Biochemist: The target is the PasA protein from Saccharophagus degradans.

Target sequence: MSKALKLASMVNQQLAFAKSLWQQAESLGAGFNAHACKQAGIMQLCTGLCLYAKEIGLVEDETLPVSVNAILAKLLAMGDGVGADFRYEQLRDLARDDSSWLAHIAAIEPSLFEPKPVPAPADENIIAVSLGAQRETHWLNVELAILQGIRDQCAGLIRDQREVSSEY

Starting minibinder: SDTVTIDISVGDKSISVELSKDLYDLIMEFIEEFSDDDDDDDDNDLLLFFVILTNIYYFYRLQGKDTSGIYAIKNYALKEVLKSS

A model of the two together, with the target as the first chain:
Amino acid sequence: MSKALKLASMVNQQLAFAKSLWQQAESLGAGFNAHACKQAGIMQLCTGLCLYAKEIGLVEDETLPVSVNAILAKLLAMGDGVGADFRYEQLRDLARDDSSWLAHIAAIEPSLFEPKPVPAPADENIIAVSLGAQRETHWLNVELAILQGIRDQCAGLIRDQREVSSEY
Amino acid sequence: SDTVTIDISVGDKSISVELSKDLYDLIMEFIEEFSDDDDDDDDNDLLLFFVILTNIYYFYRLQGKDTSGIYAIKNYALKEVLKSS
Repeated sequence: MSKALKLASMVNQQLAFAKSLWQQAESLGAGFNAHACKQAGIMQLCTGLCLYAKEIGLVEDETLPVSVNAILAKLLAMGDGVGADFRYEQLRDLARDDSSWLAHIAAIEPSLFEPKPVPAPADENIIAVSLGAQRETHWLNVELAILQGIRDQCAGLIRDQREVSSEY
Repeated sequence: SDTVTIDISVGDKSISVELSKDLYDLIMEFIEEFSDDDDDDDDNDLLLFFVILTNIYYFYRLQGKDTSGIYAIKNYALKEVLKSS
């Protein structure tokens, strides 16, 4: 099996793991097991993204890319008008879009090893701030539906990019 | 400064991993915050081992360390978790 086909199988497995873990977290509802499944699902999705970056040649070393944020940094450094692989250009456009699913999961990734966020003080000035459209970035605060949406968009992009690439 | 060594086994797979005290404390804080059992449950034990394995795997990968052995073991542990429902 070629290196790319082995990596593709590994990517598919990690994305399937994330989906299954978040389905289980939703079924459990609350408590340790639900939180454990939620956290682990994020780790599997991020691992799948890192494996995909290797699958498409965005990173060429012998080890997995270290993080989704490392992938974003590489994408953002590519510059405009490179005329490179269309898969890299699509990912770069997502990385540049602060509202994209890719930017969102990259913002969540560091929280996996950060302390639980301190709630904002409960005073009258908080009401005005809570009207902002700011997305949650700590994994404890991100809803499962949002995570599943990120996974679905990730899987869809990967499927579409593979279909176009496989025509040659 | 300080390190902690953890031995982890799932089925016929095992690994010994040395962690920084900071990472160990973060993992233990997560477990303690969301775990409230006076009794051990076998299902909770397997999920706990998987959570520890996948946190170790991800932390080592962030450091650029070789994680190929841990990768296989955490995937095996997860398959077992999903079988037990």

Structural biologist: Every structure and outcome here is a computed view of the interface, not a laboratory measurement.

Biochemist: The first candidate changes binder phenylalanine 50 to tyrosine. Should we consider it a downgrade from the starting design?

Structural biologist: Yes, a large predicted downgrade, so the starting design remains the incumbent. Phe50, in the binder's second helix, rests against target Leu21 and Ala40, while the tyrosine version cannot be placed reliably on the target. My inference is that this nonpolar patch accommodates the added hydroxyl poorly, since burying one without a partner is costly.

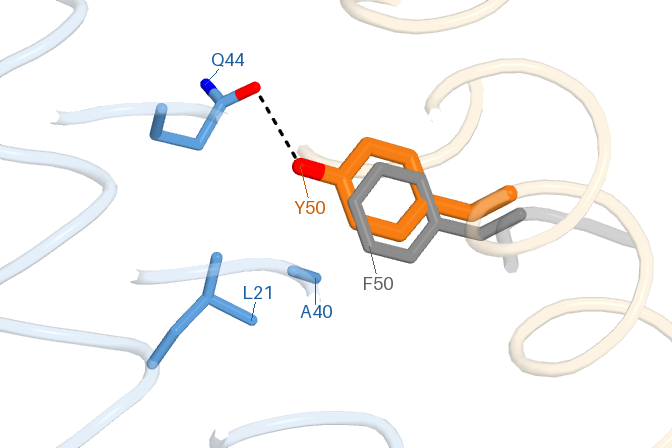
Binder phenylalanine 50 to tyrosine, with the old side chain gray, the new one orange, and target Leu21, Ala40 and Gln44 blue. Here and below, any dashes link polar atoms that lie close in one sampled model; only those that persist from model to model count as bonds in the text.

Biochemist: Is the candidate with leucine 78 to lysine worse at binding than the incumbent?

Structural biologist: Yes, it is predicted to be far worse. Leu78, in the binder's third helix, lies against target Phe17, Leu21 and Gln44. With lysine, no dependable binding arrangement emerges. A long, charged side chain probably suits this largely greasy surface badly.

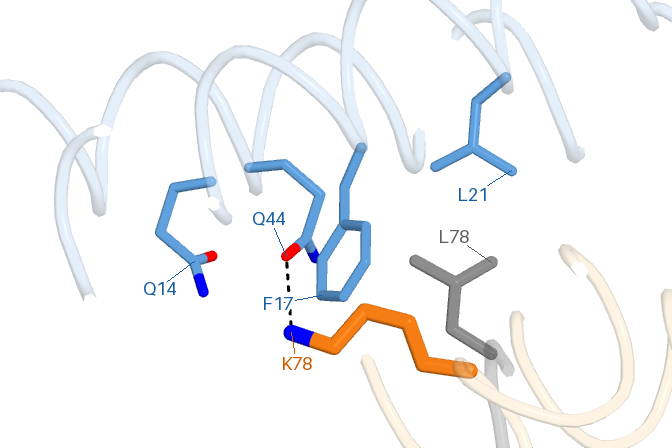
Binder leucine 78 to lysine, beside target Gln14, Phe17, Leu21 and Gln44.

Biochemist: After leucine 62 to asparagine, how well does the binder bind?

Structural biologist: Less well than before, by the prediction. Leu62, in the binder's second helix, contacts target Ser67 and Phe113. Asparagine only grazes Val66 and Ser67 and leaves Phe113, and the binder's first helix also loses some packing. That suggests a small polar amide cannot replace leucine's cover of the aromatic ring.

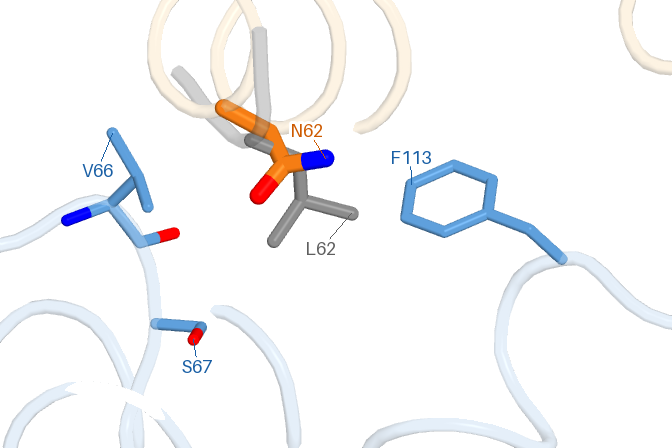
Binder leucine 62 to asparagine, with target Val66, Ser67 and Phe113.

Biochemist: For phenylalanine 59 to tryptophan, which way does binding move, if at all?

Structural biologist: Upward: predicted binding improves, and this candidate becomes the incumbent. Both side chains reach from the second helix to target Phe113. The larger indole may cover that ring better in this setting, but it gains no new partner, so the contacts leave the improvement largely unexplained.

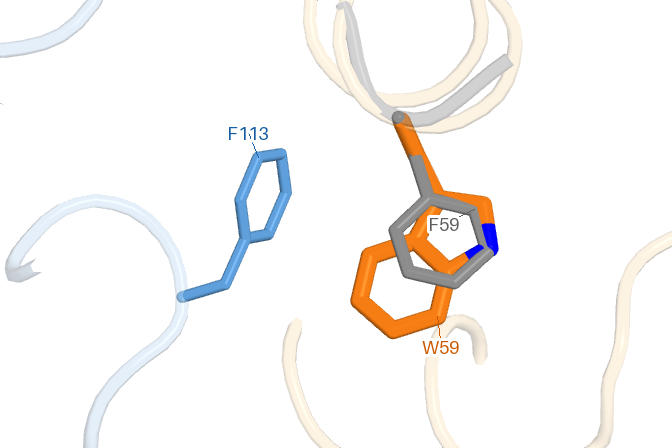
Binder phenylalanine 59 to tryptophan, next to target Phe113.

Biochemist: Should aspartate 43 to leucine count as a downgrade from the incumbent?

Structural biologist: Yes, a predicted downgrade. Asp43 sits in a binder loop with no consistent target contact, whereas leucine meets target Phe32 and Asn33. Added contact therefore does not guarantee improvement. Perhaps aspartate better suits the loop's shape or its exposure to water.

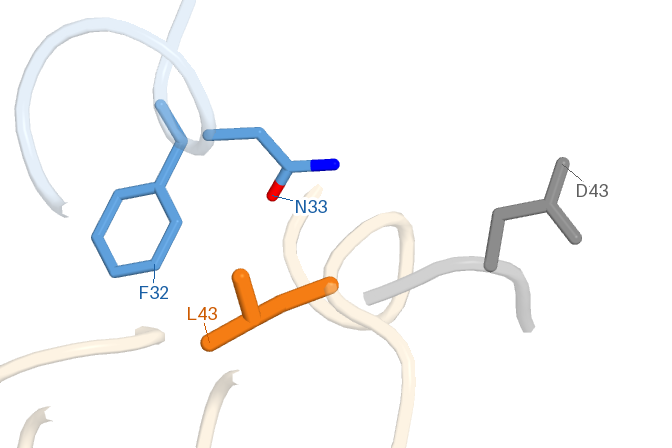
Binder aspartate 43 to leucine near target Phe32 and Asn33, with the old binder overlaid on the new pose.

Biochemist: Does tryptophan 59 to leucine make binding worse than the incumbent's?

Structural biologist: Yes, modelled binding is worse. Binder Trp59 leans on target Phe113, which leucine hardly reaches. Being hydrophobic seems insufficient here; a broad aromatic side chain probably spans the gap better.

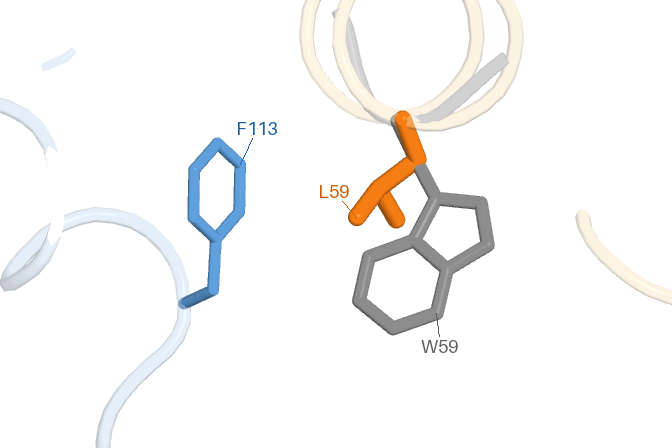
Binder tryptophan 59 to leucine, with target Phe113.

Biochemist: How well does it bind after phenylalanine 34 to isoleucine?

Structural biologist: Probably less well, according to the prediction. Phe34, in the binder's first helix, touches target Phe32, His35 and Leu140, and forms a backbone-to-backbone hydrogen bond with Phe32. Isoleucine keeps only the Phe32 packing, and binder Asn55 loses its hydrogen bond to target Gln39. These losses plausibly matter because nothing replaces them in this candidate.

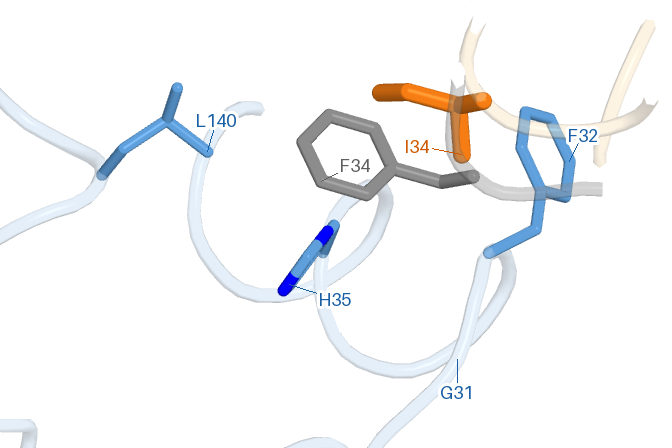
Binder phenylalanine 34 to isoleucine, among target Gly31, Phe32, His35 and Leu140.

Biochemist: What is the direction of any change with leucine 78 to threonine?

Structural biologist: Upward: computed binding improves, and Thr78 joins Trp59 in the incumbent. Threonine preserves leucine's contacts with target Phe17 and Leu21 and adds a hydrogen bond to Gln44. Its methyl and hydroxyl groups seem to suit this boundary between nonpolar and polar surface, without lysine's length or charge. Contacts also shift elsewhere, so the new bond may not be the whole reason.

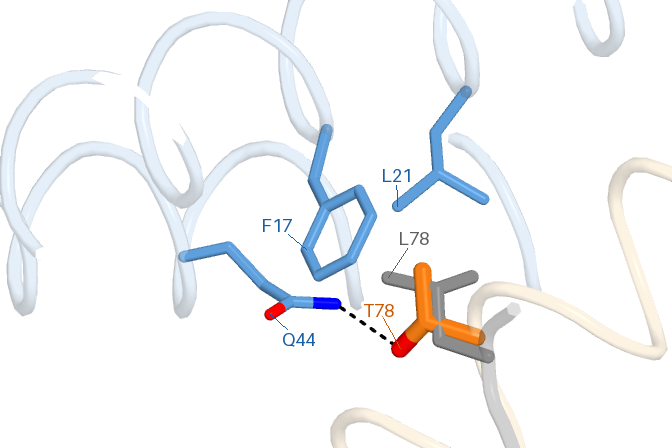
Binder leucine 78 to threonine, with target Phe17, Leu21 and Gln44.

Biochemist: Would you call phenylalanine 30 to tyrosine a downgrade?

Structural biologist: Yes, it is modelled as a downgrade. Phe30, in the binder's first helix, nestles among target Phe32, His35, Ala36 and Trp139. Tyrosine exchanges those contacts for a hydrogen bond to the backbone of target Leu112. Its rigid, bulky ring may fit that arrangement awkwardly, though the contacts alone do not settle the cause.

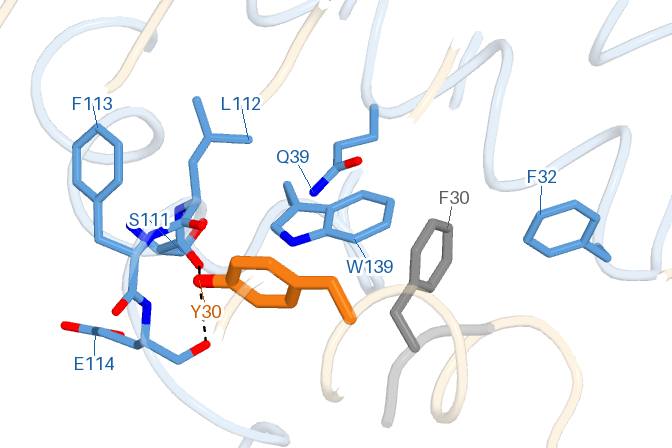
Binder phenylalanine 30 to tyrosine, with target residues including Phe32, Leu112 and Trp139.

Biochemist: With Thr78 now in the binder, is phenylalanine 34 to isoleucine worse than the incumbent?

Structural biologist: No, their predicted binding is comparable, and Phe34 stays. Isoleucine again loses the bond to target Phe32 and the Leu140 contact. This time, though, it lies against Phe32, His35 and Trp139 and makes a backbone hydrogen bond with His35. Those contacts may compensate, suggesting that a mutation's effect depends on the surrounding design.

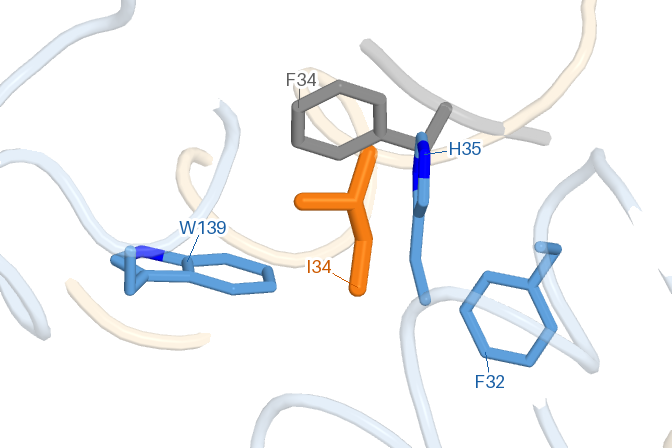
Binder phenylalanine 34 to isoleucine near target Phe32, His35 and Trp139, with the old binder overlaid on the new pose.

Biochemist: After valine 51 to tyrosine, how well does it bind?

Structural biologist: It is expected to bind about as well, so the incumbent stands. Either side chain at this second-helix position contacts target Phe32 and Ala36. There is apparently room for a ring, but the extra bulk finds no additional partner.

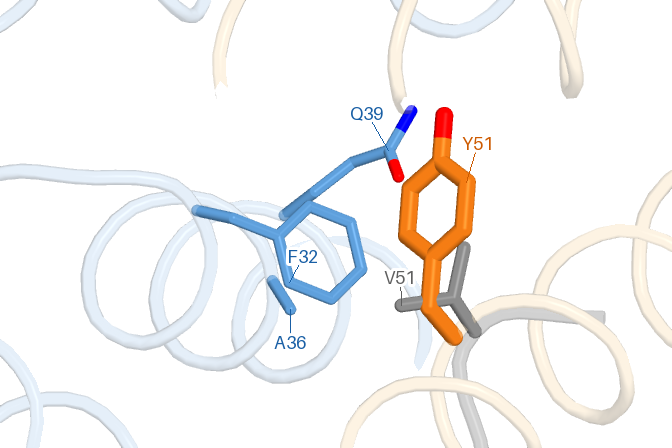
Binder valine 51 to tyrosine, beside target Phe32, Ala36 and Gln39.

Biochemist: Does changing tryptophan 59 to phenylalanine shift binding in either direction?

Structural biologist: No shift is predicted, and Trp59 is retained. Both rings meet target Phe113, with a mixture of contacts gained and lost elsewhere. Tryptophan's earlier advantage does not show in this background, so the steadier lesson is a preference for an aromatic residue.

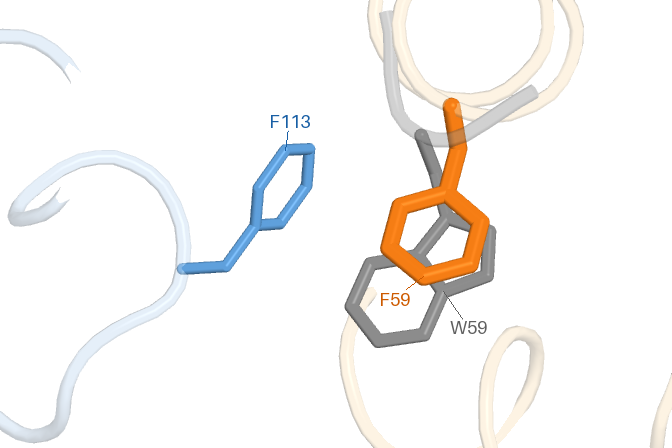
Binder tryptophan 59 to phenylalanine, alongside target Phe113.

Biochemist: Should tyrosine 57 to glutamine be considered a downgrade?

Structural biologist: Yes, a large one in the prediction. Tyr57, in the binder's second helix, rests on target Thr47, and the glutamine candidate has no trustworthy placement. That contact hardly explains so large an effect. The ring might also support the binder's own fold.

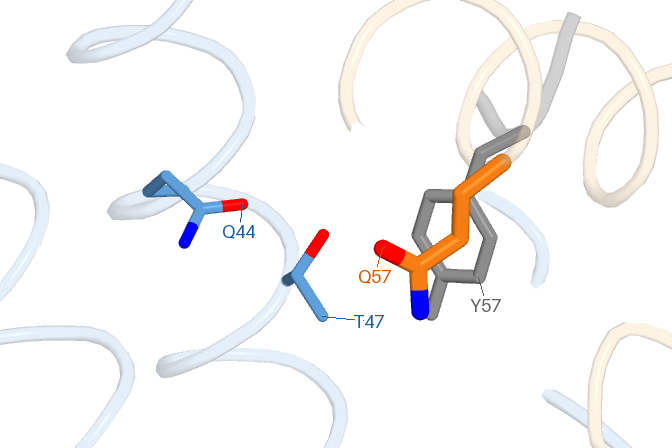
Binder tyrosine 57 to glutamine, with target Gln44 and Thr47.

Biochemist: Is phenylalanine 50 to methionine worse for binding?

Structural biologist: No, the two are computed to be comparable, and Phe50 stays. Methionine keeps the contact with target Leu21 but not Ala40, while binder Leu47 and Thr54 gain packing. Set beside the tyrosine result, this suggests that nonpolar character matters more here than a ring.

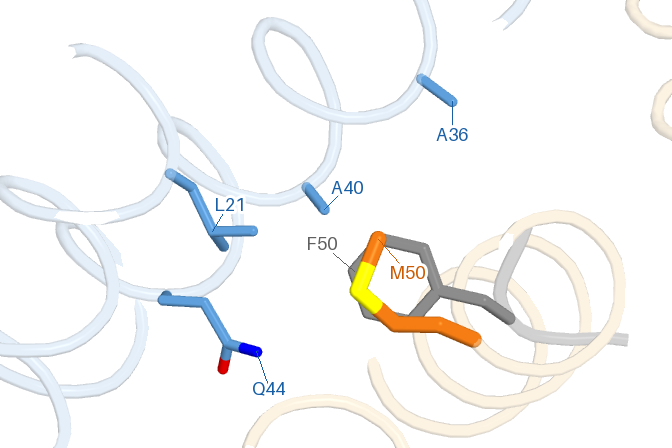
Binder phenylalanine 50 to methionine, near target Leu21, Ala36, Ala40 and Gln44.

Biochemist: How does the binder fare after asparagine 75 to aspartate?

Structural biologist: It is predicted to bind less well. Both residues, on the third helix, hydrogen-bond to target Gln14 and touch Phe17, so the local contacts do not explain the decline. Aspartate may pay for placing a negative charge beside an aromatic ring, or for giving up the amide's ability to donate hydrogen bonds.

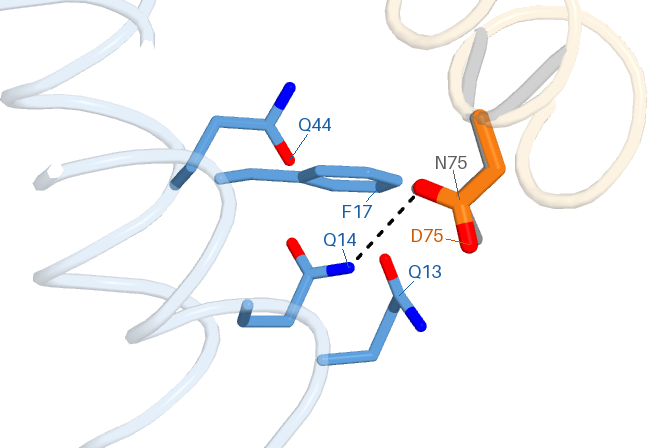
Binder asparagine 75 to aspartate, with target Gln13, Gln14, Phe17 and Gln44.

Biochemist: For phenylalanine 30 to glutamine, what is the direction of any change?

Structural biologist: Upward: modelled binding improves, and Gln30 enters the incumbent. Like tyrosine, glutamine gives up packing against target Phe32, His35, Ala36 and Trp139 and bonds to the Leu112 backbone. Here, however, binder Phe34 also gains contacts with target Ala36 and Gln39 and a backbone hydrogen bond with His35. A slimmer, flexible side chain may let the first helix settle better, despite losses that include the salt bridge from binder Glu33 to target Lys116.

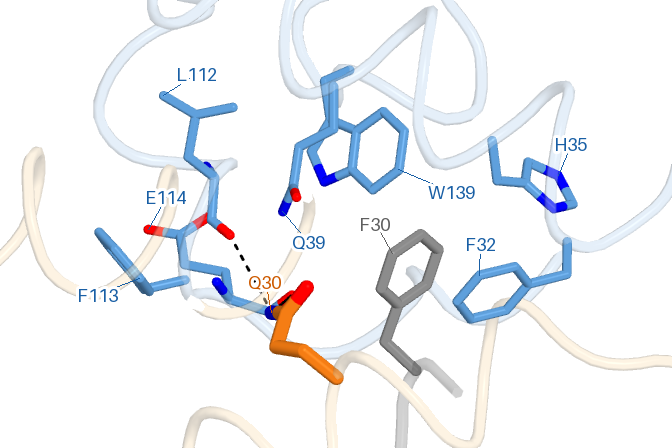
Binder phenylalanine 30 to glutamine, with target residues including Phe32, His35, Gln39, Leu112 and Trp139.

Biochemist: Is asparagine 44 to serine a downgrade from that incumbent?

Structural biologist: No, essentially a lateral move in the prediction, and it is not carried forward. Binder Asn44 hydrogen-bonds from a loop to target Asn33, while serine makes no lasting contact. The bond appears dispensable, perhaps because water can satisfy the same groups.

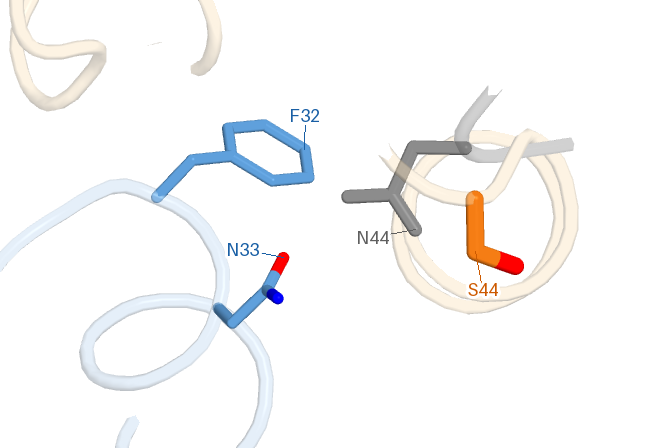
Binder asparagine 44 to serine, near target Phe32 and Asn33.

Biochemist: Does the candidate with leucine 48 to tyrosine bind worse than the incumbent?

Structural biologist: No, they are predicted to be comparable, so Leu48 stays. Both side chains merely brush target Phe32 from the second helix. The position seems too peripheral for a larger ring to matter.

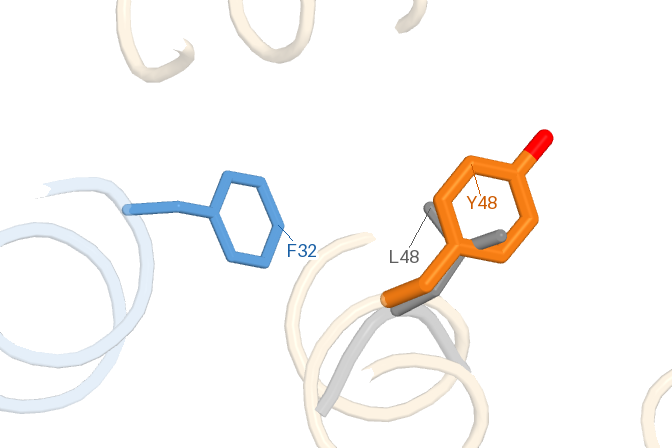
Binder leucine 48 to tyrosine, beside target Phe32.

Biochemist: Which design comes out best overall?

Structural biologist: The one combining phenylalanine 30 to glutamine, phenylalanine 59 to tryptophan and leucine 78 to threonine. It is predicted to bind far better than the starting design, with a confidently modelled interface.

Final sequence: SDTVTIDISVGDKSISVELSKDLYDLIMEQIEEFSDDDDDDDDNDLLLFFVILTNIYYWYRLQGKDTSGIYAIKNYATKEVLKSS

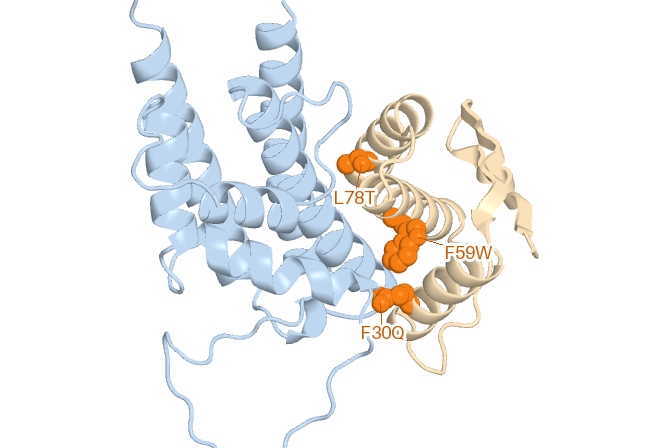
The final complex, with the target pale blue, the binder pale orange, and side chains that differ from the start as orange spheres.

Biochemist: So what does this target want from a binder?

Structural biologist: The predictions favor nonpolar cover for its hydrophobic patches, with neutral hydrogen-bonding groups alongside. Around target Phe113, that means an aromatic residue at binder position 59 and leucine at 62, with glutamine at 30 reaching the target's Leu112 backbone. Around target Phe17 and Leu21, they favor phenylalanine or methionine at binder position 50, asparagine at 75, and threonine at 78 to reach target Gln44. Binder Tyr57 is worth keeping against target Thr47, and binder Phe34 is the more dependable choice beside target Phe32 and His35.

Binder Tyr58, Arg61, Tyr71 and Lys74 also supply modelled hydrogen bonds, although no candidate tests them, while positions 44, 48 and 51 tolerate the substitutions tried. In the binder, the predictions argue most strongly against tyrosine at 50, glutamine at 57 and lysine at 78. They also disfavor tyrosine at 30, leucine at 43 or 59, asparagine at 62 and aspartate at 75.